# Side-chain choices in a minibinder against a molybdopterin converting factor subunit

The binder covered a patch of sheet and neighbouring loops on the small subunit of molybdopterin converting factor from Streptosporangiales. Aromatic and aliphatic side chains formed the centre of this surface, with glutamates and arginines around its rim.

Target sequence: MSARPVMLVTFVLPSTLRHWVGDTSEVRVFAVADHRDTQPTLGGALDTLRRTHPSLEQRLRDDYGRIRRHINMFVCGENARRIGGLDCVLPPGAEVYVLPALA

Starting binder, 93 residues: MKYKKIVEKFKRKGKERFAVWLENDKGNEFFILFEEDGPAYLKIMKKSKSGKPSKESYIVPKKTTKKLFKLAKKNRDDMIDFLIDYIEKIVKL

Structure prediction before any mutation:
């Protein structure tokens, strides 16, 4: 069994989300690829975030693991919803900017 | 032309950054993340009639990002107006 690729992913948080993480401006997680021949995805990073920072992650995804309608996540300046959502492949050192949308 | 707008301020590595997302009434999306010092990338996602999206990326020079940053600190509406004017010049050029 070979090791799955792992990368460090940074979630950069707006002020409205910081209190769920002790007022830090960012949270770093290790995203693990689903398979040894694939790269880590946004969903993989969020799965790790759910384990390490469940209160924050619950603001980002619902109980069914879907990104909440009011949450936009930008990877390399692209809205994740436009580039595969949870299946969006993350580049090395990815920074995920979290922008809550107006309802 | 009307734009949907999201503006957020972030603190990253001790520095302020602004993220601006815009969408015009044709469904074209624009995103820029900028700080006071340094160039930024303007990302554009356009819809076509075939349904196939196209992506463009433009380097916004340091002088322009510095202007955007100063405006964002003083008056976000002025920053947005300046950014929209800048974008519309690039698309037409």
């Amino acid at each position: 069994m070979s090791a799955r690729p792992v990368m460090l992913v940074t979630f950069v948080l707006p002020s409205t989300l910081r209190h769920w993480v002790g007022d830090t401006s960012e949270v770093r997680v290790f995203a693990v690829a689903d398979h040894r021949d694939t790269q880590p995805t946004l969903g993989g990073a969020l799965d790790t975030l759910r384990r390490t920072h469940p209160s924050l992650e619950q603001r980002l995804r619902d109980d069914y693991g879907r990104i909440r309608r009011h949450i936009n996540m930008f990877v390399c300046g692209e809205n994740a919803r436009r580039i595969g959502g949870l299946d969006c492949v993350l580049p090395p050192g990815a920074e995920v900017y979290v922008l809550p949308a107006l309802a | 032309m009307k734009y949907k707008k999201i503006v957020e301020k972030f603190k990253r590595k001790g520095k302020e950054r602004f993220a601006v997302w815009l969408e015009n009434d044709k469904g074209n999306e624009f995103f820029i993340l900028f700080e006071e010092d340094g160039p930024a990338y303007l990302k554009i996602m356009k819809k076509s009639k075939s349904g196939k999206p196209s992506k463009e990326s433009y380097i916004v020079p340091k002088k322009t990002t510095k202007k955007l940053f100063k405006l964002a600190k003083k008056n976000r509406d002025d920053m947005i107006d300046f950014l929209i004017d800048y974008i519309e010049k690039i698309v037409k050029l």

All structures and all effects of mutations were inferred from computational predictions rather than measured.

Each candidate was made from the best design so far, initially the starting binder, and compared with it. Mutated residues were always the binder's, and their contact partners the target's.

## Lys11Glu + Arg12Lys

On the binder's first strand, Lys11 made a backbone hydrogen bond to target Ser25, while Arg12 touched Val12 and formed salt bridges with Glu26 and Glu95. The predicted verdict was destabilizing for binding. Glu11 gained a salt bridge to Arg18 and Lys12 kept both of its own, but the lost Val12 contact may have mattered more.

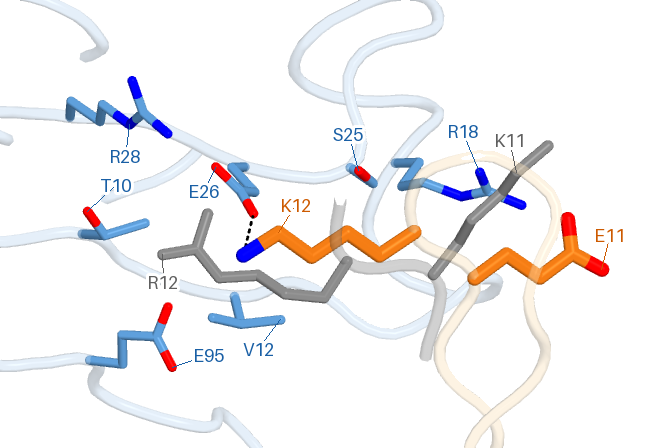
Lys11Glu + Arg12Lys near target Val12, Arg18, Glu26 and Glu95, with old side chains gray, new ones orange and target residues blue. Each close-up shows one of several predicted models, with close polar atoms joined by dashes; the text counts only contacts that most of the models share.

## Ala19Tyr + Lys43Ser

Ala19, on strand two, rested against target Leu99, and Lys43, on strand four, against Gly77. Introducing these mutations greatly decreased predicted affinity. No reliable bound arrangement emerged; tyrosine may have been too large for alanine's space.

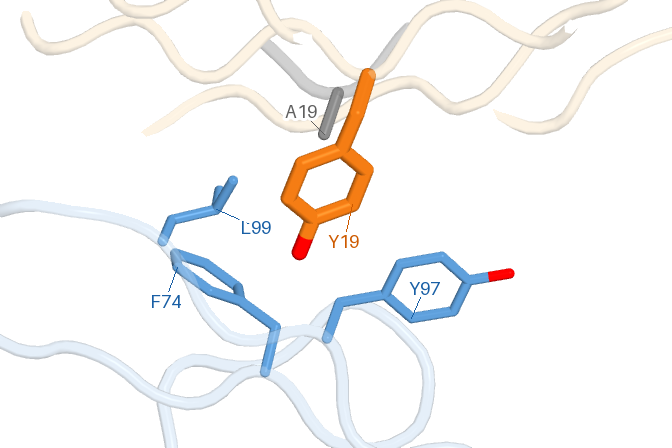
Ala19Tyr beside target Phe74, Tyr97 and Leu99.

## Lys13Glu + Ala19Arg + Lys43Arg

Loop residue Lys13 had no steady partner, whereas Ala19 and Lys43 met target Leu99 and Gly77. This candidate was predicted to rank far below the best design so far. Its placement was uncertain, but a long, charged side chain at position 19 would plausibly suit the hydrophobic centre poorly.

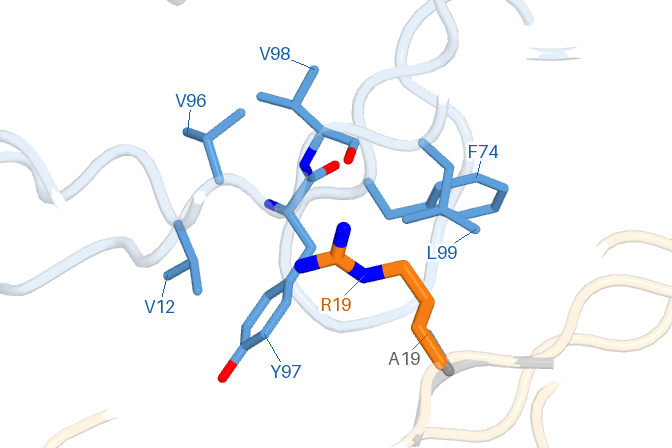
Ala19Arg laid onto the earlier design's pose, near target Phe74, Tyr97 and Leu99.

## Lys9Tyr + Arg17Lys

Lys9, on strand one, grazed target Pro14; Arg17, on strand two, paired with Glu95 and hydrogen-bonded to Tyr97. Following these mutations, the target was expected to be bound about as well as before. Tyr9 remained peripheral and Lys17 lost both polar interactions, perhaps offset by a new hydrogen bond from binder Arg12 to Tyr97.

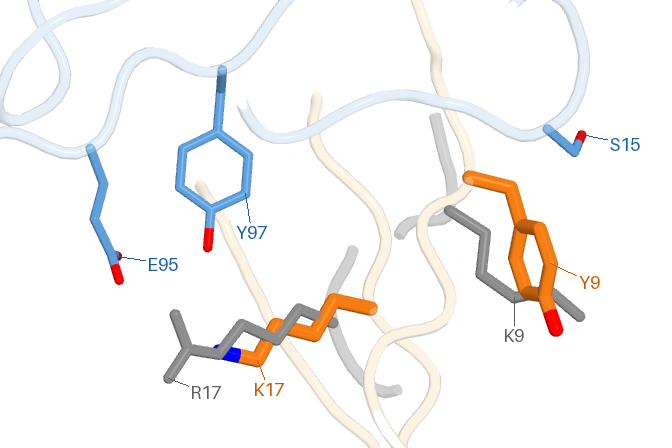
Lys9Tyr + Arg17Lys with target Ser15, Glu95 and Tyr97.

## Glu29Tyr + Leu33Asn

On strand three, Glu29 formed a salt bridge with target Arg82, and Leu33 lay against Tyr97. With these mutations, modelled binding weakened sharply. The complex could not be confidently placed, possibly because a charge pair and a hydrophobic contact were removed together.

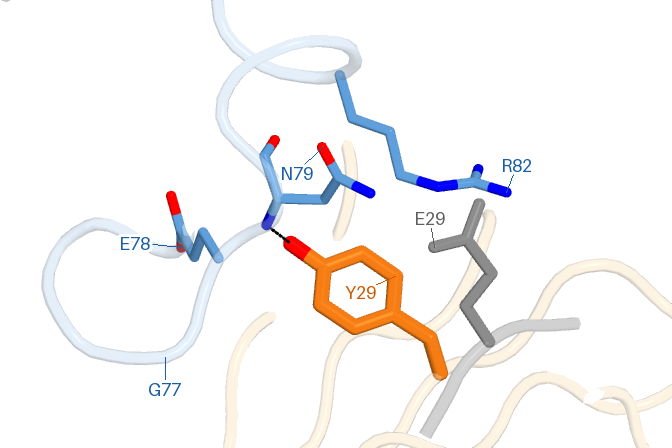
Glu29Tyr near target Asn79 and Arg82.

## Phe10Leu + Glu29His + Lys55His

Phe10, on strand one, touched target Val12, Leu13, Pro14, Tyr97 and Leu99. Glu29 paired with Arg82, and Lys55, on strand five, with Glu78. The computed verdict was strongly destabilizing for binding. No dependable structure resulted, though histidine, being mostly uncharged, would probably sustain neither salt bridge.

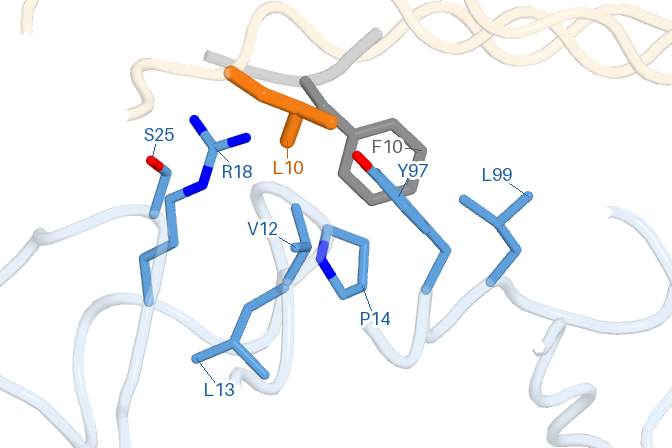
Phe10Leu among target Val12, Pro14, Tyr97 and Leu99.

## Glu8Trp

Glu8, on strand one, lay against target Pro14 and Leu99. Introducing tryptophan alone greatly decreased predicted affinity. The new contacts could not be trusted, but the bulky ring may have kept the strand from settling onto the target.

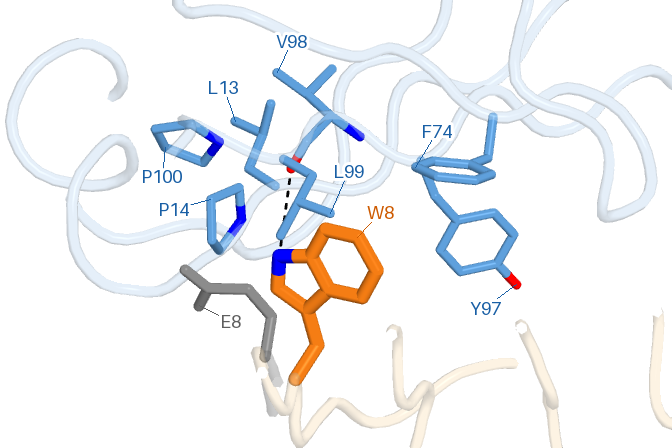
Glu8Trp near target Pro14, Leu99 and Pro100.

## Arg17Lys + Glu29Met + Met45Ile

Arg17 engaged target Glu95 and Tyr97, while Glu29 and strand-four Met45 both met Arg82. The candidate ranked far below the best design so far in predicted binding, without a well-defined complex. Since Arg17Lys had been tolerated earlier, suspicion fell on the two mutations facing Arg82.

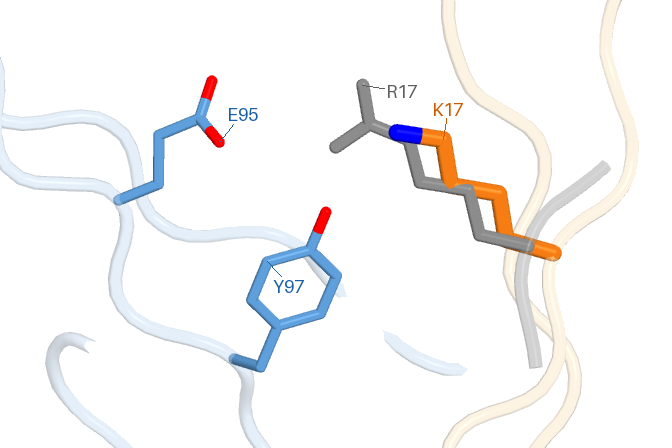
Arg17Lys beside target Glu95 and Tyr97.

## Ile6Pro + Ala19Leu + Phe31Trp

Ile6, on strand one, contacted target Leu99 and Ala101; Ala19 met Leu99; and Phe31, on strand three, covered Phe74 and Gly77. Following these mutations, the target was expected to be bound far worse. No convincing arrangement appeared. Proline could have disrupted the strand, or the larger side chains could have crowded the centre.

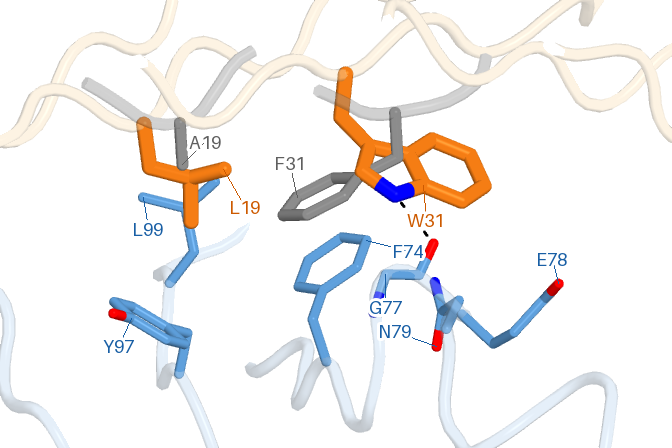
Ala19Leu + Phe31Trp with target Phe74, Gly77 and Leu99.

## Lys5Ser

Lys5, on strand one, had no lasting target contact. With serine there, predicted binding improved, and the mutation was carried forward. Ser5 only brushed target Leu102, but binder Ile6 gained contacts with Pro100 and Leu102, and the Lys9 backbone hydrogen-bonded to Arg18. The benefit seemed indirect, through a better-seated strand.

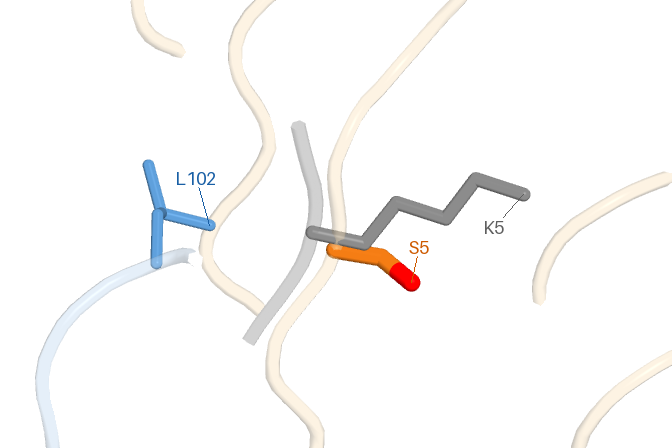
Lys5Ser beside target Leu102.

## Ile6Thr + Lys11Gln

Ile6 now touched target Pro100, Ala101 and Leu102, while Lys11 retained its backbone bond to Ser25. The pair was predicted to destabilize binding. Gln11 kept that bond. Thr6 touched Leu99 and hydrogen-bonded to the Pro100 backbone but left Ala101 and Leu102, suggesting that a polar contact could not replace hydrophobic coverage here.

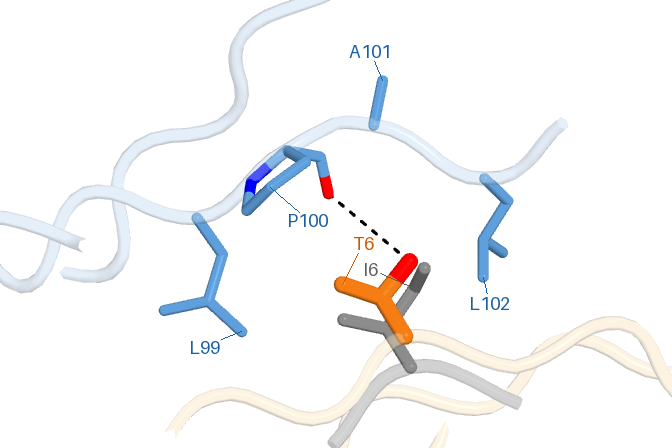
Ile6Thr with target Leu99, Pro100, Ala101 and Leu102.

## Phe10Met + Trp21His

Phe10 occupied the patch around target Val12 and Tyr97; Trp21, on strand two, reached Asn72, Phe74, Leu99, Ala101 and Leu102. Introducing both mutations increased predicted affinity, and both were kept. Met10 retained only Val12 and Tyr97, and His21 only Phe74 and Leu102, but binder Glu8 gained contact with Pro14 and hydrogen bonds to Ser15. Reduced bulk may have let strand one fit better, although neither mutation was tested alone.

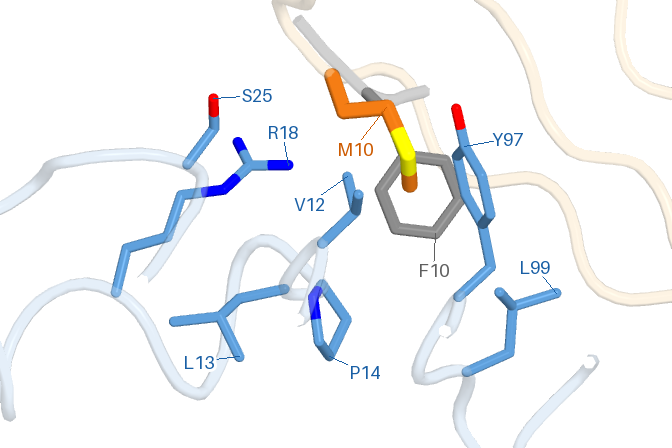
Phe10Met among target Val12, Pro14, Tyr97 and Leu99.

## Glu23Gln

Glu23, on strand two, lay just within reach of target Arg82 and Leu102. With glutamine, the binder was predicted to rank alongside the best design so far, which stayed unchanged. Gln23 rested against Leu102, and the charge appeared dispensable.

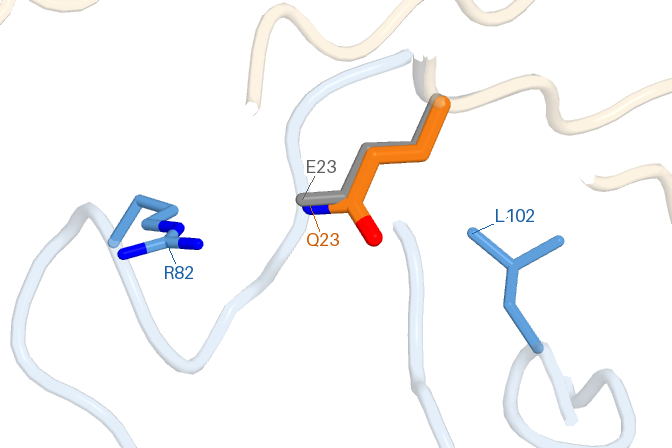
Glu23Gln near target Arg82 and Leu102.

## Ile6Val + Lys13Gly

Ile6 contacted target Leu99, Pro100 and Leu102, while Lys13 skimmed Glu95. Following these mutations, the target was expected to be bound about equally well, and the pair was not kept. Val6 preserved the same partners, suggesting that a smaller branched hydrophobe sufficed; Gly13 merely grazed Glu26.

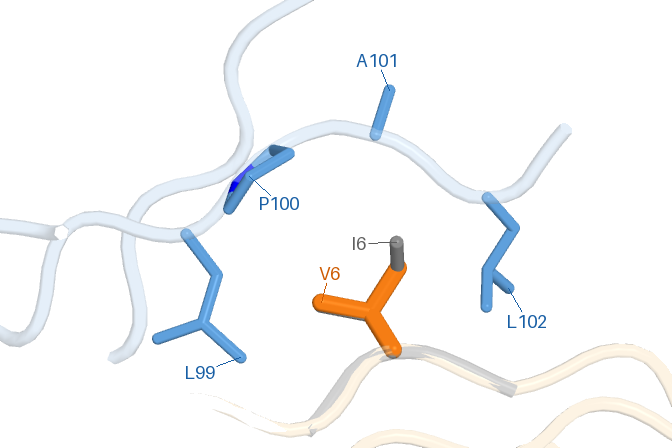
Ile6Val with target Leu99, Pro100 and Leu102.

## Ile6Val + Lys9Glu + Pro53Tyr

Ile6 had those same partners, the Lys9 backbone bonded to target Arg18, and Pro53, on strand five, lacked a steady contact. With these mutations, modelled binding improved, and all three were carried forward. Val6 and Glu9 preserved the existing contacts, while Tyr53 reached Arg82. That added packing, or a negative charge near Arg18, could explain the gain.

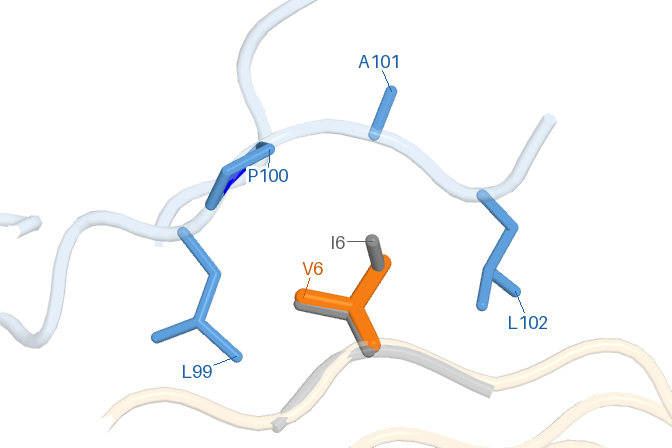
Ile6Val beside target Leu99, Pro100, Ala101 and Leu102.

## Leu22Met

Leu22, on strand two, made only glancing contact with target Leu102. The predicted verdict was neutral for binding, and leucine stayed. Methionine was equally marginal, probably contributing too little surface to matter.

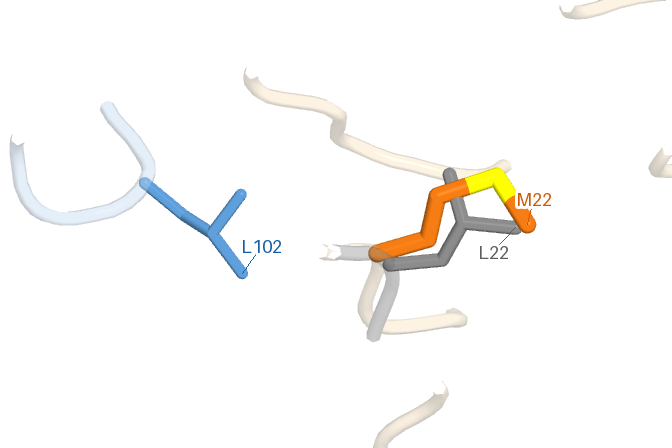
Leu22Met near target Leu102.

## Glu8Thr + Lys11Arg + Leu33Phe

Glu8 now touched target Pro14, Leu99 and Pro100, bonded to the Ser15 backbone and paired with Arg18. Lys11 bonded to Ser25, and Leu33 met Tyr97. Introducing these mutations decreased predicted affinity. Phe33 kept its partner, but Thr8 lost Leu99 and both polar interactions, and Arg11 approached the like-charged Arg18. Poorer charge matching around Arg18 was a likely cause.

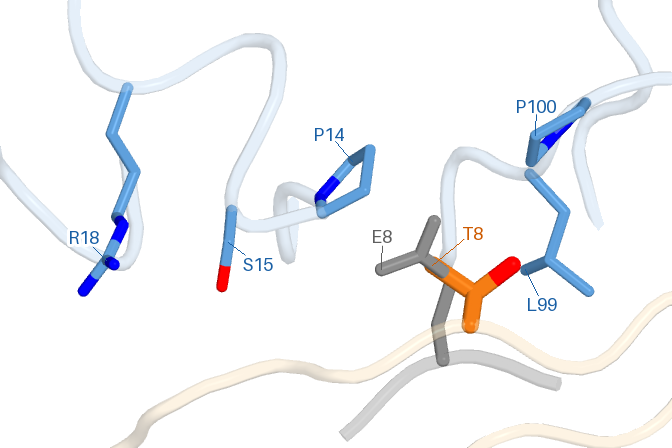
Glu8Thr among target Pro14, Ser15, Arg18 and Pro100.

## His21Phe

His21 lay against target Phe74 and Leu102. With phenylalanine, computed binding held steady, and histidine was retained. Phe21 touched the same residues, suggesting that either ring could serve.

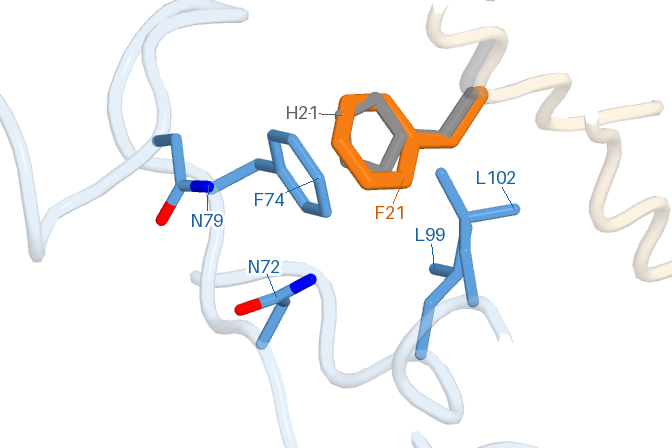
His21Phe beside target Phe74 and Leu102.

## The resulting design and what the target favored

The best design overall carried Lys5Ser + Ile6Val + Lys9Glu + Phe10Met + Trp21His + Pro53Tyr and was predicted to bind far better than the start, with a confidently modelled interface.

Final sequence: MKYKSVVEEMKRKGKERFAVHLENDKGNEFFILFEEDGPAYLKIMKKSKSGKYSKESYIVPKKTTKKLFKLAKKNRDDMIDFLIDYIEKIVKL

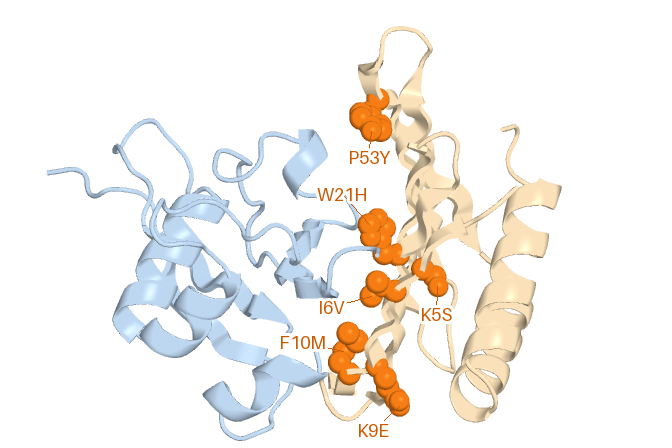
The final complex, with the target pale blue, the binder pale orange and side chains that differ from the start as orange spheres.

At the centre, the predictions favored mostly hydrophobic side chains of moderate size. Binder position 6 suited valine or isoleucine against target Leu99, Pro100 and Leu102, and small Ala19 also met Leu99. Binder Met10 and Leu33 covered Tyr97, while Phe31 and a single ring at position 21 covered Phe74.

At the rim, they favored complementary charges: binder Glu8 with target Arg18, Arg12 with Glu26 and Glu95, Glu29 with Arg82, and Lys55 with Glu78. Binder Tyr53 added packing against Arg82, and Ser5 appeared to help seat the first strand.

The predictions argued most directly against tryptophan at binder position 8. Enlarging Ala19, replacing Glu29, putting proline or threonine at position 6, and placing arginine beside target Arg18 also accompanied weaker predicted binding, although each was tried only alongside other mutations.